Client: The target is a ribbon-helix-helix protein of the CopG family.

Target sequence: MKSIEKQSKETRITFRLNKSELETLNAKMAEAGYKSASAFIRDFVASGQVKPKVTQDVVHIARELMNLASMINADRPSCELLMKVKYIAQINLGGMQ

Starting minibinder: DDDDEFLRRLLRAFREIFDYARRLRRSPPDEDKLIIIVALALLFARVAERLRAASPGDPDRDEVLRIAEEMEALGGSSETRGVYLDKFRRLAQ

Consultant: The structures and binding changes here all come from computation, not measurement.

Client: The binder's Y20, in helix 1, rests against the target's I72 and L81. How does Y20L look for binding?

Consultant: Poor; predicted binding deteriorates. Leucine keeps I72 but loses L81, probably because it lacks the reach of the aromatic ring. The starting design remains the incumbent.

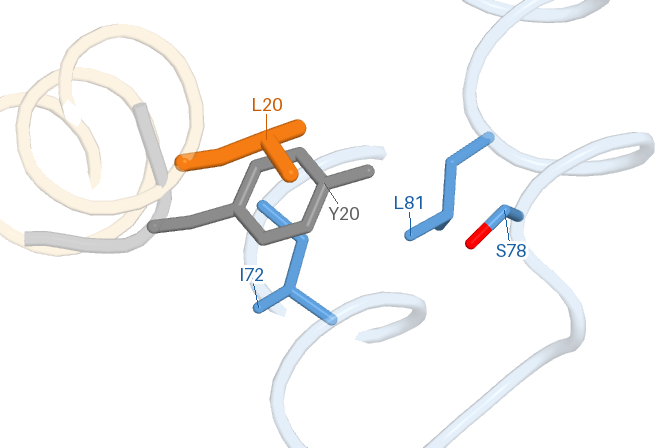
Y20L beside target I72, S78 and L81, with the old side chain gray, the new one orange and target residues blue. Throughout, dashed lines are the polar contacts of just the one model drawn; the text goes by what most predictions agree on, which may be fewer bonds.

Client: L43, in binder helix 2, nestles among the target's I88, A89 and L93. Does the binder bind better with L43K?

Consultant: No, it is predicted to be far worse. The mutant has no reliable placement on the target. Burying a charge among those nonpolar side chains is likely too costly.

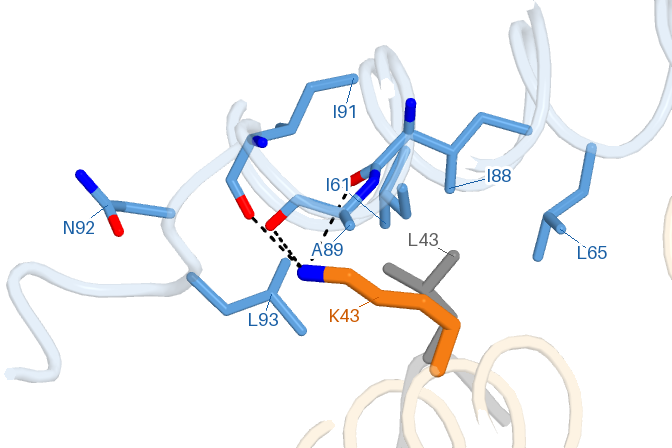
L43K with target residues including I88, A89 and L93.

Client: V47, also in binder helix 2, touches the target's I61. Up, down or flat for V47H?

Consultant: Down, sharply, in the prediction. Histidine touches the target's V58 as well as I61, but the binder's L40 loses the target's V85. A bulkier, polar ring may fit poorly here and disturb the helix's seating.

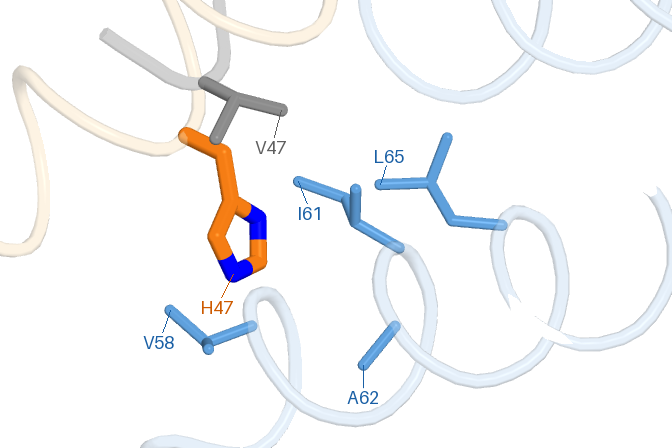
V47H with target V58, I61, A62 and L65.

Client: The binder's I36, early in helix 2, lies against the target's L82. Does I36M help or hurt?

Consultant: It helps predicted binding. Methionine keeps L82 and adds the target's L81 and V85. Its longer, flexible chain seems to spread over a hydrophobic patch that branched isoleucine only partly covers. This mutant becomes the incumbent.

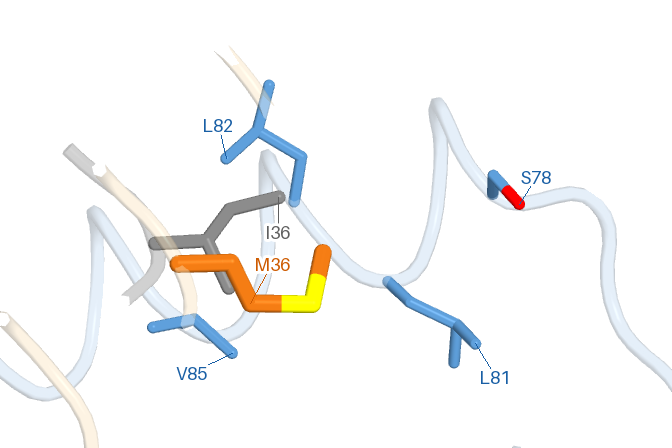
I36M with target S78, L81, L82 and V85.

Client: I17, in binder helix 1, meets the target's L65, L68 and A69. Quick check on I17W: gain, loss or wash?

Consultant: A large predicted loss. No dependable bound arrangement emerges. Tryptophan is hydrophobic too, but presumably too big for the space isoleucine fills.

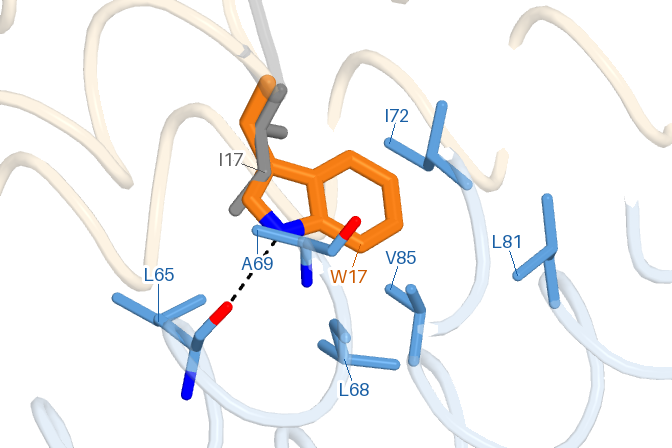
I17W with target residues including L65, L68 and A69.

Client: Back to the binder's Y20, against target I72 and L81. Does Y20H tend to improve or spoil binding?

Consultant: It tends to spoil it, by the prediction. Histidine still reaches both residues, and the binder's R50 gains contact with the target's D57. The contacts alone don't explain the decline; a smaller, more polar ring may cover this nonpolar surface less well.

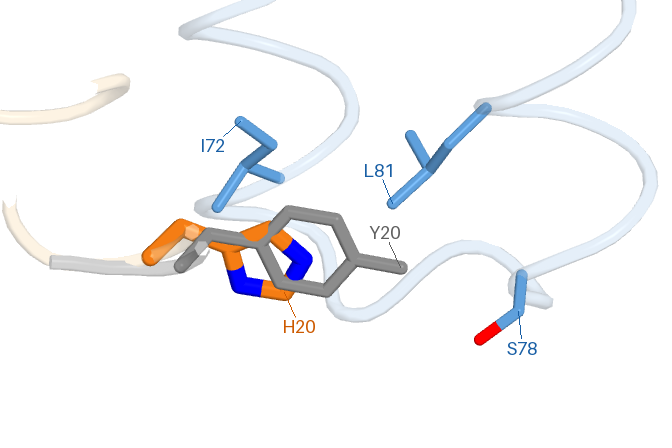
Y20H with target I72, S78 and L81.

Client: And how does Y20D look, replacing that same ring on target I72 and L81?

Consultant: Very poor; predicted binding falls steeply. Where the binder sits becomes uncertain. Aspartate is short and charged, so it probably loses the ring's coverage and is also costly to strip of water.

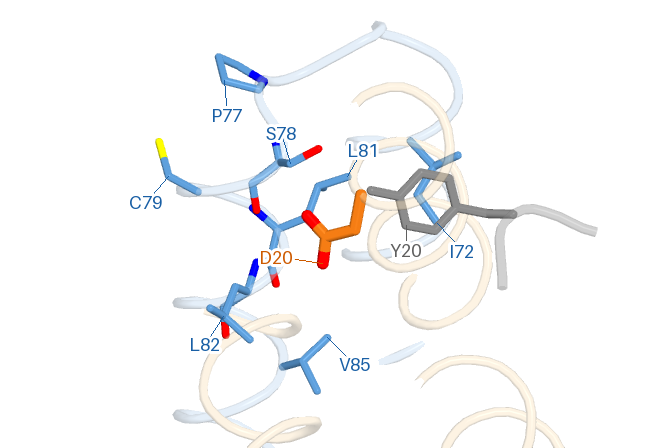
Y20D, laid onto the earlier design's pose, with target residues including I72, L81 and L82.

Client: D32, near the start of binder helix 2, touches the target's L82. Is binding better with D32L?

Consultant: No, the modelled binding is much worse. Leucine only grazes L82. The binder's F88 picks up the target's V85, while its L43 loses the target's L93. A hydrophobic neighbor evidently doesn't guarantee a good fit for leucine. Aspartate may stabilize the beginning of the helix, though that is a guess.

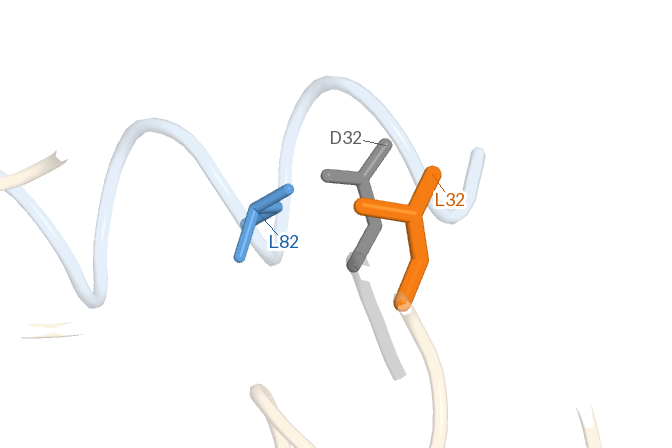
D32L with target L82.

Client: L42, in binder helix 2, leans on the target's L93. Up, down or flat for L42V?

Consultant: Down, by a wide predicted margin. Valine scarcely reaches L93. It is shorter than leucine and less comfortable in a helix, and either could contribute.

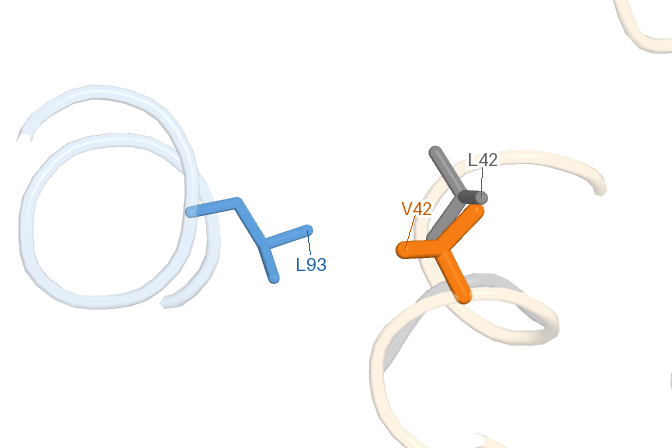
L42V with target L93.

Client: The binder's F44, in helix 2, sits against the target's L65. Does F44W help or hurt?

Consultant: It hurts badly in the prediction. The complex has no trustworthy arrangement. As at binder position 17, the likely trouble is a large double ring crowding a closely fitted site.

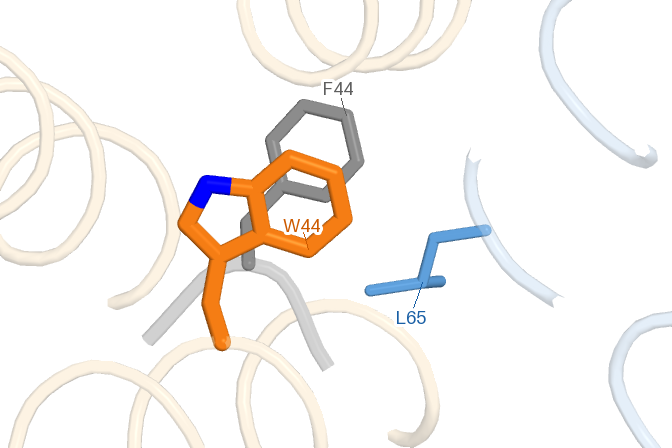
F44W with target L65.

Client: The binder's A54, in the loop after helix 2, contacts the target's V54. Is A54Q a gain, loss or wash?

Consultant: A predicted wash. Glutamine brushes the target's P52, K53, V54 and T55 without settling firmly on any. This edge of the interface probably has room for a longer side chain but offers little in return. The incumbent still carries only I36M.

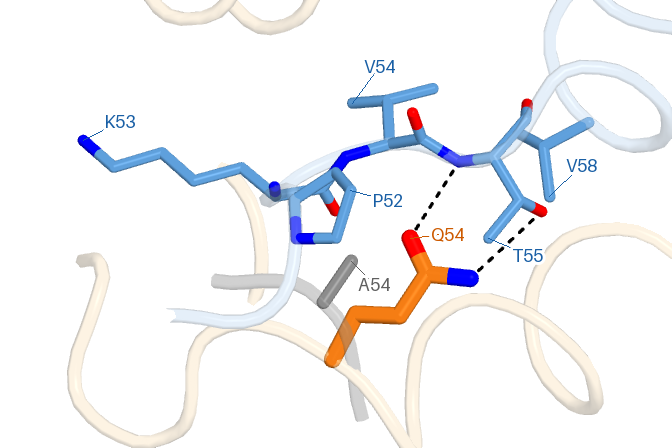
A54Q with target P52, K53, V54, T55 and V58.

Client: R9, in binder helix 1, lies along the target's M66. Would R9M improve or spoil binding?

Consultant: It seems to do neither, as modelled. Methionine keeps the M66 contact. That suggests arginine contributes through its hydrocarbon stem, which methionine can mimic, more than through its charge. R9 stays.

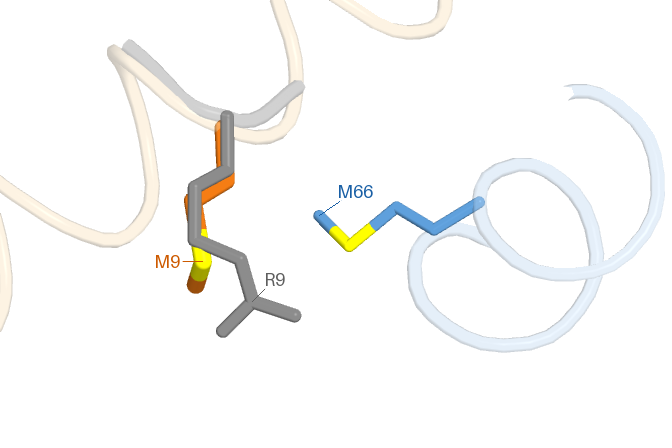
R9M with target M66.

Client: With M36 now in the binder, how does L43K look, replacing the leucine among target I88, A89 and L93?

Consultant: Very poor; predicted binding again drops steeply. The binder's position is once more unresolved. The extra contact at M36 apparently cannot offset a charge in this hydrophobic patch.

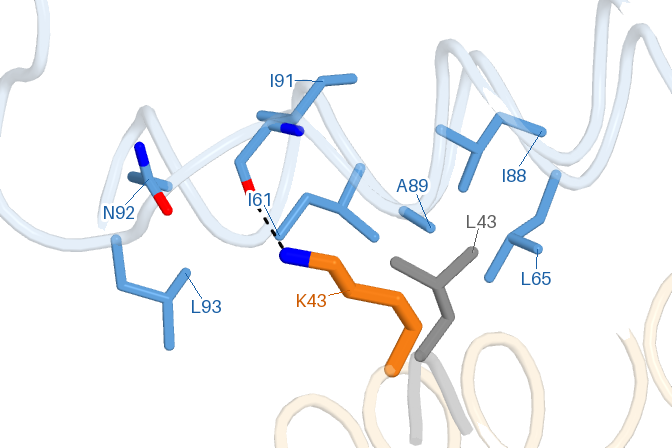
L43K with target residues including I88, A89 and L93.

Client: L10, in binder helix 1, rests on the target's A62 and M66. Does the binder do better with L10P?

Consultant: No, far worse by the prediction. Proline touches both residues, but the binder shifts. Its F6 loses the target's A62 and M66, and its E16 loses the target's A69. Proline cannot donate a backbone hydrogen bond, so it probably distorts the helix that presents these side chains.

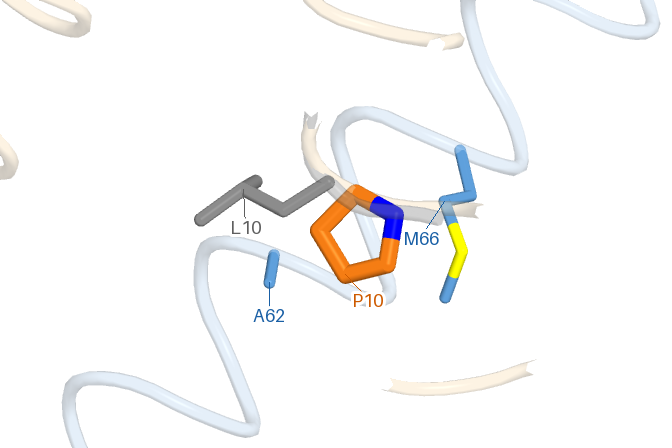
L10P with target A62 and M66.

Client: F88, in binder helix 4, touches the target's A89. Up, down or flat for F88Y?

Consultant: Up, in the prediction. Tyrosine keeps A89, adds contact with the target's K86, and hydrogen-bonds to the target backbone at K86 and Q90. The binder's S55 also meets the target's K51. The added hydroxyl likely supplies a polar anchor while the ring keeps its nonpolar contact. The incumbent now carries I36M and F88Y.

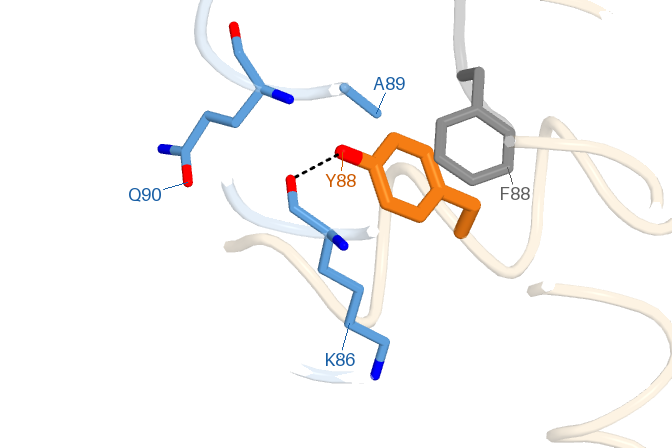
F88Y, with the old binder laid onto the new pose, beside target K86, A89 and Q90.

Client: The binder's Y20 still spans target I72 and L81. Does Y20V help or hurt?

Consultant: It hurts predicted binding greatly. Valine touches I72 but not L81. The binder's F14 gains the target's L65, while its S55 loses the target's K51. Together with leucine, histidine and aspartate, this suggests the site needs both the size and the largely nonpolar face of tyrosine.

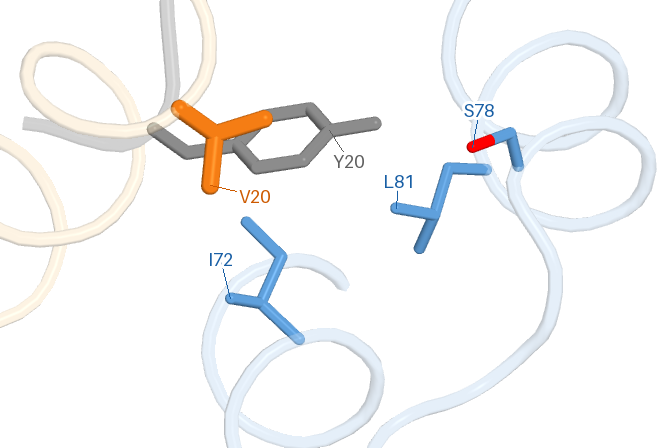
Y20V with target I72, S78 and L81.

Client: L40, in binder helix 2, contacts the target's V85. Gain, loss or wash for L40M?

Consultant: A wash, as computed. Methionine keeps V85 and adds the target's L68. The binder's L43 gains target L65, its L85 meets target M96, and its R89 hydrogen-bonds to that residue's backbone, while its S55 loses target K51. The contacts don't explain the flat result, and they show that touching more need not improve a prediction. L40 stays.

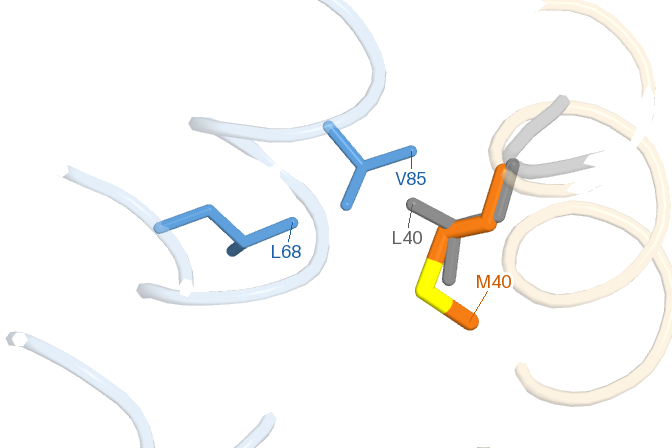
L40M with target L68 and V85.

Client: L91, in binder helix 4, only skims the target's K86. Does L91A tend to improve or spoil binding?

Consultant: Neither, according to the prediction. Alanine makes no consistent contact with the target. Leucine was probably contributing little, so trimming it costs little. The incumbent is unchanged.

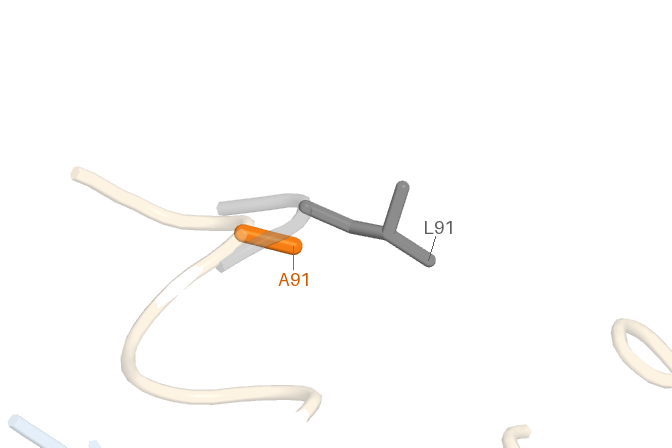
L91A, with the old binder laid onto the new pose and no target residue close enough to be drawn.

Client: Which design comes out best overall?

Consultant: The one carrying I36M and F88Y. It is predicted to bind far better than the starting design, and its interface is modelled with confidence.

Final sequence: DDDDEFLRRLLRAFREIFDYARRLRRSPPDEDKLIMIVALALLFARVAERLRAASPGDPDRDEVLRIAEEMEALGGSSETRGVYLDKYRRLAQ

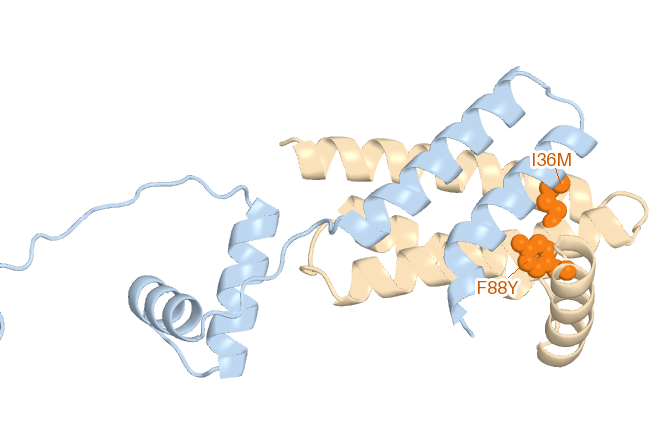
The whole final complex, with the target pale blue, the binder pale orange and the side chains that differ from the start as orange spheres.

Client: So what does this target want from a binder?

Consultant: The predictions favor closely fitted nonpolar side chains along its hydrophobic helices. In binder helix 1, F6 and L10 cover target A62 and M66, I17 fits against L65, L68 and A69, and the large ring of Y20 spans I72 and L81. In binder helix 2, flexible M36 reaches target L81, L82 and V85. The binder's L42 and L43 hold target L93, with L43 also against I88 and A89, while its F44 meets target L65 and its compact V47 meets target V58 and I61.

Polar groups are favored where they have partners. The clearest case is the binder's Y88, bonding to the target backbone at K86 and Q90. The final model also pairs binder E16 with target N73, binder R46 with the backbone of target N92, binder R50 with target D57, and binder D4 and D58 with target K53, though no mutation tests those pairs.

Binder positions 9, 40, 54 and 91 tolerate the mutations tried, without predicted gain. The predictions argue against charge at binder positions 20 and 43, smaller side chains at 20 and 42, tryptophan at 17 and 44, histidine at 47, leucine in place of D32, and proline at 10, within the first helix.